User: The target is a Gp138 family membrane-puncturing spike protein from Lactobacillaceae, possibly a single domain of it: MPKKRKVAIDAKNKQTTFLKGVFSDYLKTIINCHMIGRIISYDRDSHRCDVQPLPLQSDGDKRATLTEVIMPASLYLNDKLTISVGSVVWVGFCDREMDNWNGKSNYTLATKRMHSLQDAVVEAVIES

The starting binder is an antibody Fv, numbered sequentially along each chain: VH: EVQLLESGGGLVQPGGSLRLSCAASGFTFSNYPMMWVRQAPGKGLEWVSSIMNDGDTIFYADTVKGRFTISRDNSKNTLYLQMNSLRAEDTAVYYCARLEITINEYREYWGQGTLVTVSS VL: QSALTQPASVSGSPGQSITISCTGTSSNIGKRNYVSWYQQHPGKAPKLMIYDKSYRASGVSNRFSGSKSGNTASLTISGLQAEDEADYYCSSGLQSLQGVFGTGTKVTVL

Predicted structure:
């Protein structure tokens, strides 16, 4: 009768897997992709808004307000859509900083920011 | 039509408490931020407090922080102002107002006010 | 903090233009365009006339215009009429749910 081979789990493999898990979790906490939030102010001249994130921190405290979030033309020119202070929105964070962005032209990066809360755009209205 | 009716004003001694109510009708109350603004007799307007439509985001004027509490009950279409540790300078007509802040325009709708008198 | 500063009174004859100033700081009027103007007749609630420094509220005559420069906002009433006699207040920040009003200006039509 053929003997079943026991698979030995190397202690270094378990330690390496744990360390990769901790590092992966850390990366996920510092890379910002999207946030659901509530509009708390809107500037009609600049088309920028402040957004209060709806997810609380683990201790139950509110997250910091997202300031100067871009309201894109696809939303503020849509006359079939009501957007107001109090609306719930889906916020996206840009892969690269937008400090030198000025309209339609290419721009050079001013910083090394990536996936930052500072570089936010409203992508959709979830609740108007 | 939008209607806001303040109530709960009256005469109270310094150190006392009052609770003001603002009954809303003619609109979906839970969609709008609300505020309280007061006006002492013969004096100017003073913003007191504001509350977001969900009841979680709240702001107070420095003159009332720690003494006044704004709240809302969206199921009863009612805005409240709990006023504690009242002082003579809190004597005023208290207005509630609905804020309509859209990306296109800004509108306000005001009640007619309720008088609070703080006197010995 | 401190109320925005307005002159206590301004007067004019029918048909004239008057201007009411509203002076604040770089942290309120100087920071954003959330400047509003209100008209209040005796015994009545205030009525919003101008918002975002220069936008007229719905139904407000084009005789009312607003502007801002630095830390000072201005309301101009052209073609002054008897019904314009009222108290006028500026404010800053109510659209972000944190506000301050001006000290108020009584307009008298001579």
């Amino acid at each position: 009768m053929p003997k079943k081979r026991k698979v030995a789990i190397d202690a270094k493999n378990k330690q390496t897997t744990f360390l990769k898990g901790v590092f992966s979790d850390y990366l996920k906490t510092i890379i910002n992709c999207h946030m659901i939030g509530r509009i708390i102010s809107y500037d009609r001249d600049s088309h920028r808004c402040d957004v209060q994130p709806l997810p609380l921190q683990s201790d139950g405290d509110k997250r910091a307000t997202l300031t100067e979030v871009i309201m894109p033309a696809s939303l503020y020119l849509n006359d079939k859509l009501t957007i107001s202070v109090g609306s719930v929105v889906w916020v996206g964070f840009c892969d690269r900083e937008m400090d030198n962005w000025n309209g339609k032209s290419n721009y050079t990066l001013a910083t090394k920011r990536m996936h930052s809360l500072q570089d936010a755009v409203v992508e959709a209205v979830i609740e108007s | 039509e939008v209607q806001l009716l303040e109530s709960g004003g009256g005469l109270v001694q310094p150190g006392g408490s009052l609770r003001l109510s603002c009954a809303a009708s003619g609109f979906t109350f839970s969609n709008y931020p609300m505020m309280w603004v007061r006006q002492a007799p013969g004096k100017g307007l003073e913003w007191v407090s504001s509350i977001m439509n969900d009841g979680d985001t709240i702001f107070y004027a420095d003159t009332v922080k720690g003494r006044f509490t704004i709240s809302r009950d969206n199921s009863k279409n009612t805005l409240y102002l709990q006023m504690n540790s009242l002082r003579a300078e809190d004597t005023a007509v208290y207005y509630c107002a609905r804020l309509e802040i859209t990306i296109n325009e800004y509108r306000e709708y005001w009640g007619q006010g309720t008088l609070v008198t703080v006197s010995s | 903090q401190s109320a925005l500063t307005q002159p206590a009174s301004v007067s004019g004859s029918p048909g004239q233009s008057i201007t009411i100033s509203c002076t604040g700081t770089s942290s309120n009027i100087g920071k954003r365009n959330y400047v509003s103007w209100y008209q209040q007749h005796p015994g009545k609630a205030p009525k919003l006339m101008i918002y975002d420094k220069s936008y007229r509220a719905s139904g407000v005559s084009n005789r009312f215009s607003g502007s801002k420069s630095g830390n000072t906002a201005s309301l101009t009433i052209s073609g002054l009429q008897a019904e314009d006699e009222a108290d006028y207040y500026c404010s800053s920040g109510l659209q972000s749910l944190q506000g301050v009003f001006g000290t108020g200006t009584k307009v008298t039509v001579l």

Where do they meet?

Expert: Every structure here is computed, and every statement about binding rests on a prediction for the interface, with nothing measured. Heavy-chain CDR-H3 lies along target I83 to V85 and reaches Y42, R44 and Y76. CDR-H2 faces target R38, I40 and K62, while the light-chain loops gather around target Y42, R44 and D45.

User: Could heavy-chain I101W with light-chain D52E give the binder a tighter hold?

Expert: No, the predicted hold is looser. In the parent sequence, meaning the best design so far, I101 rests against target V85 and shares a backbone hydrogen bond with it, while D52 forms a salt bridge with target R44. The variant cannot be placed reliably. Both new side chains are larger and may fit poorly, but their effects cannot be separated.

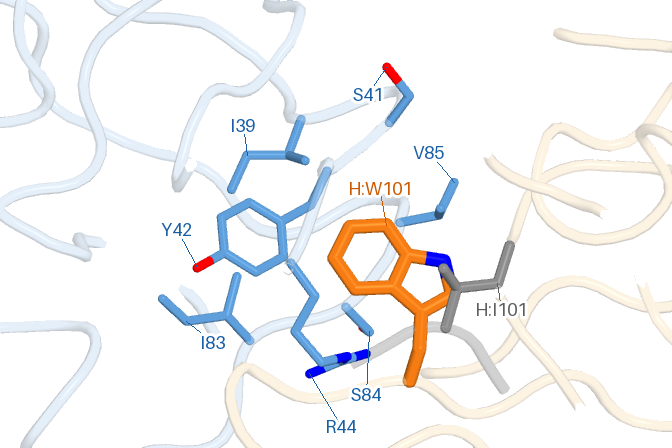
Heavy-chain I101W near target Y42, R44 and V85, with the old side chain gray, the new one orange and target residues blue. Each close-up shows one of several predicted models, with close polar atoms joined by dashes; only those that persist from model to model count as bonds in the text.

User: How is the thermodynamic favourability of binding affected by heavy-chain D54N and Y106F?

Expert: It is predicted to stay about the same. N54 still lies against target R38 but loses the aspartate's salt bridge. Heavy-chain D56 forms one with R38 instead, which may compensate. F106, like the tyrosine, only grazes target R44.

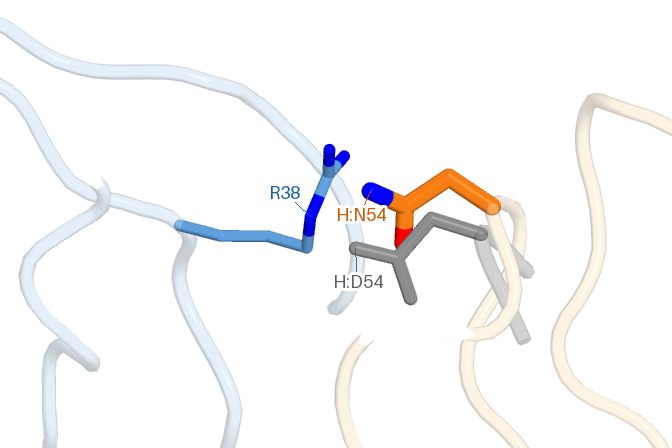
Heavy-chain D54N beside target R38.

User: Evaluate the effect of heavy-chain N53Q on affinity.

Expert: There is no discernible effect on predicted affinity. N53 brushes target R38 and G86, whereas the longer glutamine hydrogen-bonds to the backbone of target V85. Heavy-chain M52 loses its contact with V85, perhaps cancelling the gain.

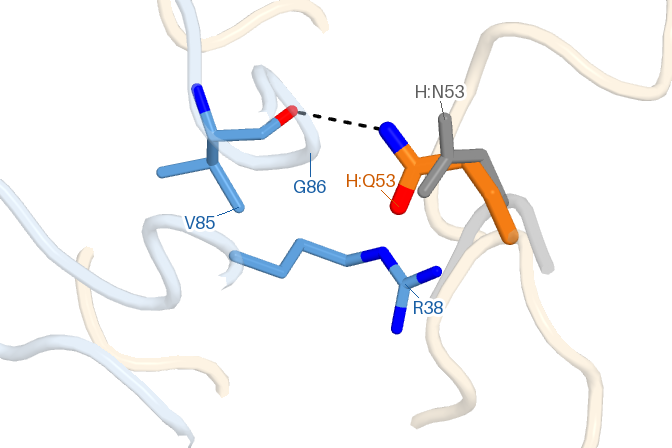
Heavy-chain N53Q with target R38, V85 and G86.

User: Could light-chain Y34L tighten the hold?

Expert: No, the modelled hold stays similar. Y34 sits against target Y42 and hydrogen-bonds to its backbone, while leucine hardly reaches it. Light-chain R32 also loses its salt bridges to target D50 and E68, so these contacts seem to contribute little.

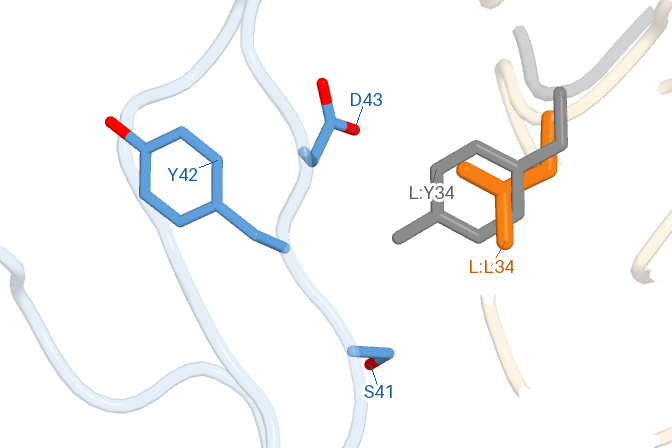
Light-chain Y34L near target S41, Y42 and D43.

User: What do heavy-chain I101N and T102F do to the favourability of binding?

Expert: It drops sharply in the prediction, and no dependable pose emerges. Originally, I101 lies against target V85, and T102 contacts target S84 while its backbone hydrogen-bonds to target R44. A polar residue beside the valine or a bulky ring at 102 could each disturb this stretch of CDR-H3.

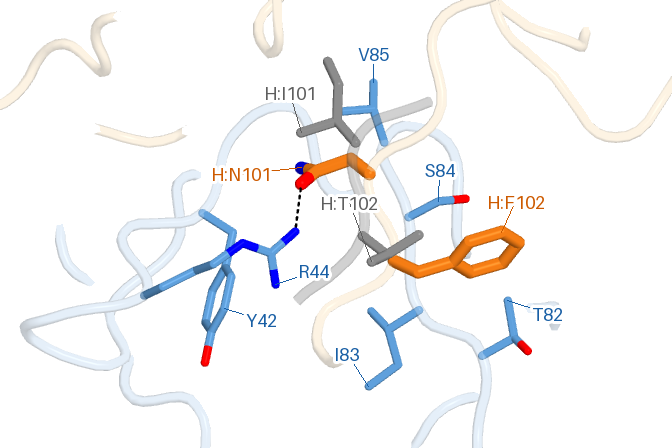
Heavy-chain I101N and T102F near target R44, S84 and V85.

User: Evaluate heavy-chain N104E together with light-chain Y55R.

Expert: Predicted affinity increases, and this variant becomes the parent sequence. Y55 hydrogen-bonds to target D45, whereas R55 forms a salt bridge with it and lies against target R44. N104 skims target R44 and Y76, and E104 skims only R44. Heavy-chain I103 loses a backbone hydrogen bond to R44. The new charge pair is a plausible cause, though glutamate near R44 could also help, and neither substitution is tested alone.

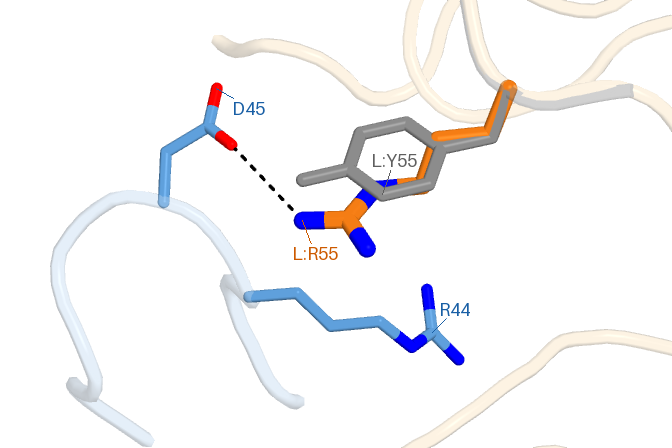
Light-chain Y55R with target R44 and D45.

User: Could heavy-chain T57D give a firmer grip?

Expert: Yes, the predicted grip is firmer, so T57D joins the parent sequence. In CDR-H2, threonine offers a hydrogen bond to target K62, while aspartate forms salt bridges with both K62 and target R38. Heavy-chain D56 also pairs with R38, as D54 loses contact with it. Negative charge here appears to suit the two basic side chains.

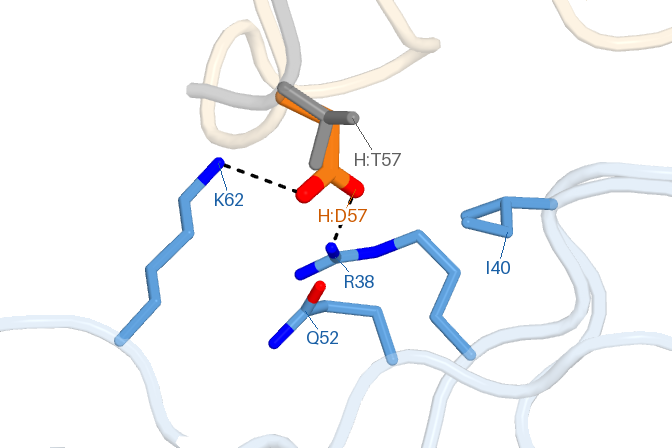
Heavy-chain T57D near target R38, I40, Q52 and K62.

User: How does heavy-chain I103V affect the favourability of binding?

Expert: It is essentially unaffected in the model. Like isoleucine, valine nestles against target Y42, Y76 and I83 and keeps the backbone hydrogen bond with I83. This hydrophobic patch seems to accept either branched side chain. The parent sequence keeps I103.

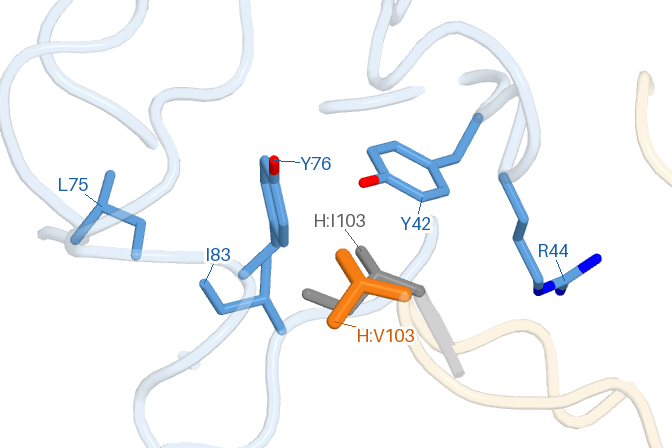
Heavy-chain I103V among target Y42, Y76 and I83.

User: Evaluate the effect of heavy-chain T102G and Y106Q.

Expert: Predicted affinity falls steeply, with no trustworthy placement of the binder. In the parent sequence, the T102 backbone hydrogen-bonds to target R44, which Y106 only brushes. Glycine could keep that bond, so contacts alone do not explain the drop. Added flexibility or the lost ring may unsettle the loop.

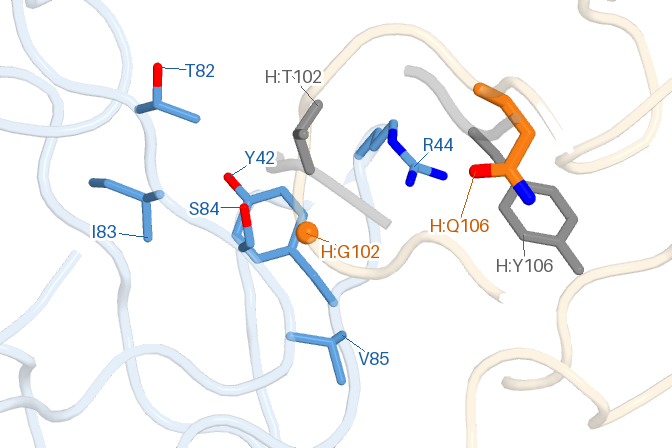
Heavy-chain T102G and Y106Q, overlaid on the parent's pose, near target R44 and T82 to V85.

User: Could light-chain S96V strengthen the hold?

Expert: No, the computed hold weakens. In CDR-L3, serine lightly touches target I40 and S41, and valine lightly touches I40 and V85. Light-chain Y34 and Q95 gain contacts with target D43 and S41, respectively, but Q95 loses its hydrogen bond to target R44 and heavy-chain M52 leaves I40. Those losses may outweigh the gains.

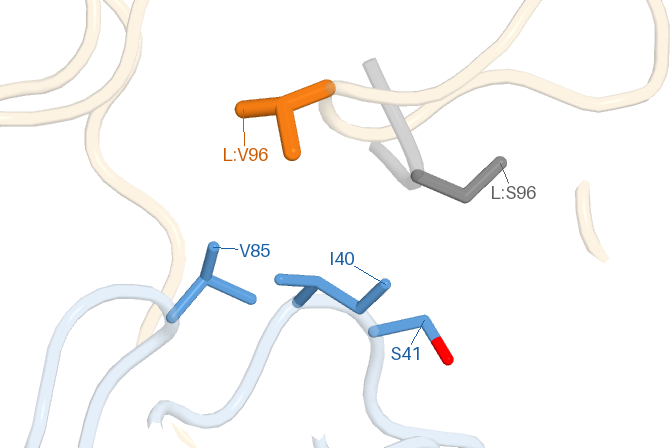
Light-chain S96V near target I40, S41 and V85.

User: How does the favourability of binding respond to heavy-chain P33A and Y106T?

Expert: It is predicted to go down greatly, and the pose becomes uncertain. P33 in CDR-H1 and Y106 have only marginal contacts, with target V85 and R44 respectively, so they may instead support loop shape. Both variants lacking a ring at 106 fare badly, while phenylalanine is tolerated, but each carries another substitution.

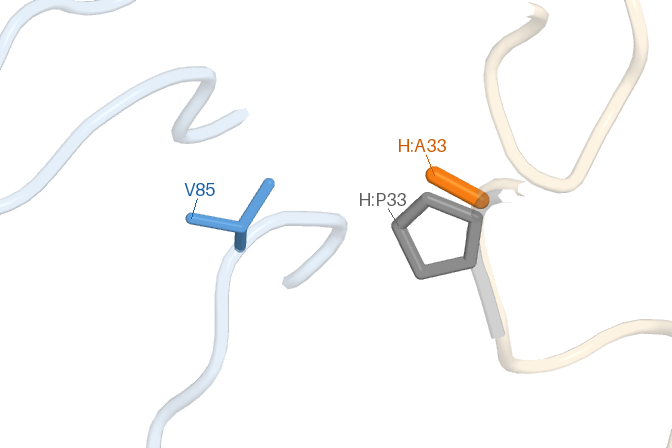
Heavy-chain P33A, overlaid on the parent's pose, beside target V85.

User: Evaluate heavy-chain N53Q in the current parent sequence.

Expert: Predicted affinity shows no clear change. N53 now skims target V85 and G86, and glutamine again hydrogen-bonds to the V85 backbone. This time M52 loses nothing, so the bond itself seems to bring little net benefit.

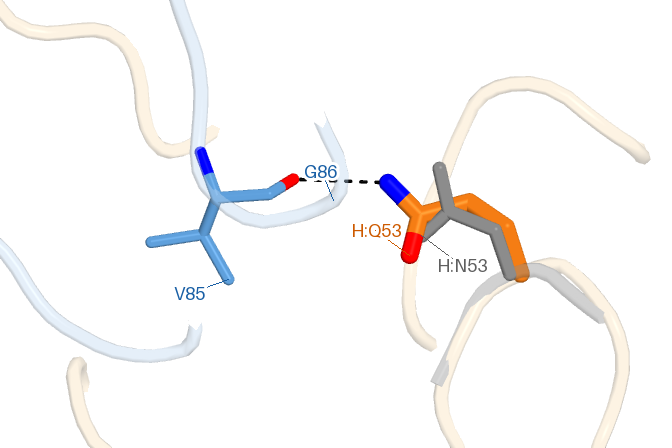
Heavy-chain N53Q beside target V85 and G86.

User: Could heavy-chain D57Y with light-chain Y51I tighten the hold?

Expert: No, the predicted hold is much looser, and the model settles on no reliable arrangement. Tyrosine cannot make the salt bridges of D57 with target R38 and K62, which is a likely cost. Framework residue Y51 only grazes target R44, but its replacement may contribute too.

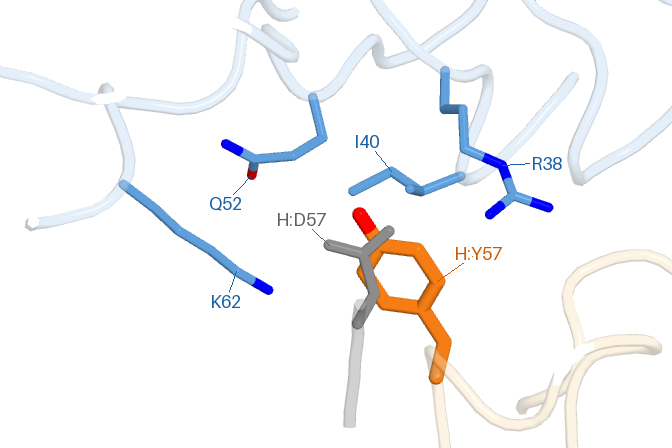
Heavy-chain D57Y near target R38, I40, Q52 and K62.

User: How is the favourability of binding affected by heavy-chain I101S?

Expert: It goes down in the prediction. Serine keeps the contact and backbone hydrogen bond with target V85 and adds a hydrogen bond to target R44. The likely cost is less hydrophobic surface against the valine. With the earlier tryptophan and asparagine variants, this suggests a preference for a medium-sized nonpolar residue.

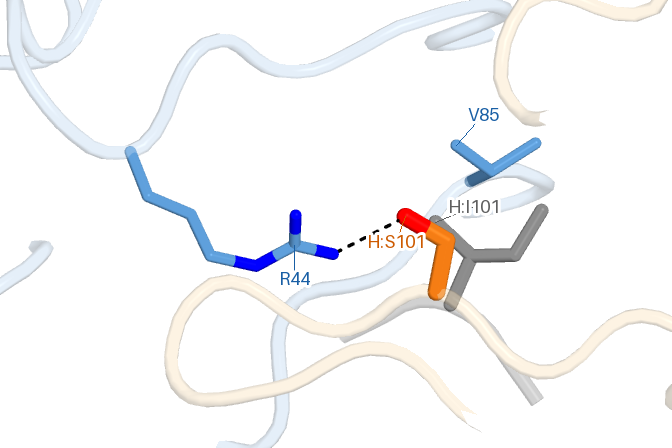
Heavy-chain I101S with target R44 and V85.

User: Which design comes out best?

Expert: The one carrying heavy-chain T57D and N104E and light-chain Y55R: VH: EVQLLESGGGLVQPGGSLRLSCAASGFTFSNYPMMWVRQAPGKGLEWVSSIMNDGDDIFYADTVKGRFTISRDNSKNTLYLQMNSLRAEDTAVYYCARLEITIEEYREYWGQGTLVTVSS VL: QSALTQPASVSGSPGQSITISCTGTSSNIGKRNYVSWYQQHPGKAPKLMIYDKSRRASGVSNRFSGSKSGNTASLTISGLQAEDEADYYCSSGLQSLQGVFGTGTKVTVL

It is predicted to bind far better than the starting design, with moderate confidence in the modelled interface.

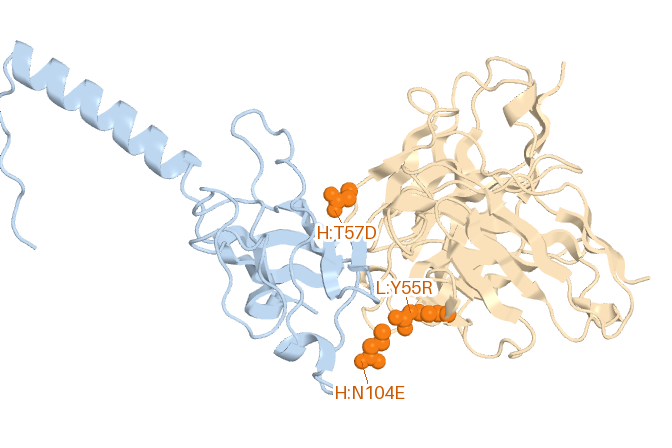
The final complex, with the target pale blue, the binder pale orange and the side chains that differ from the start as orange spheres.

User: What does this target want from a binder?

Expert: The predictions favor a hydrophobic CDR-H3 core flanked by complementary charges. Heavy-chain 101 suits isoleucine against target V85, and 103 accepts isoleucine or valine against target Y42, Y76 and I83, both with backbone hydrogen bonds. Aspartate at heavy-chain 57, alongside D56, matches target R38 and K62. Light-chain D52 and Q95 engage target R44, and light-chain R55, favored together with heavy-chain E104, pairs with target D45.

They disfavor serine at heavy-chain 101 and valine at light-chain 96. More tentatively, since the evidence comes from paired substitutions, they favor keeping heavy-chain P33, T102 and an aromatic ring at 106, and avoiding bulky replacements at heavy-chain 57 and 101.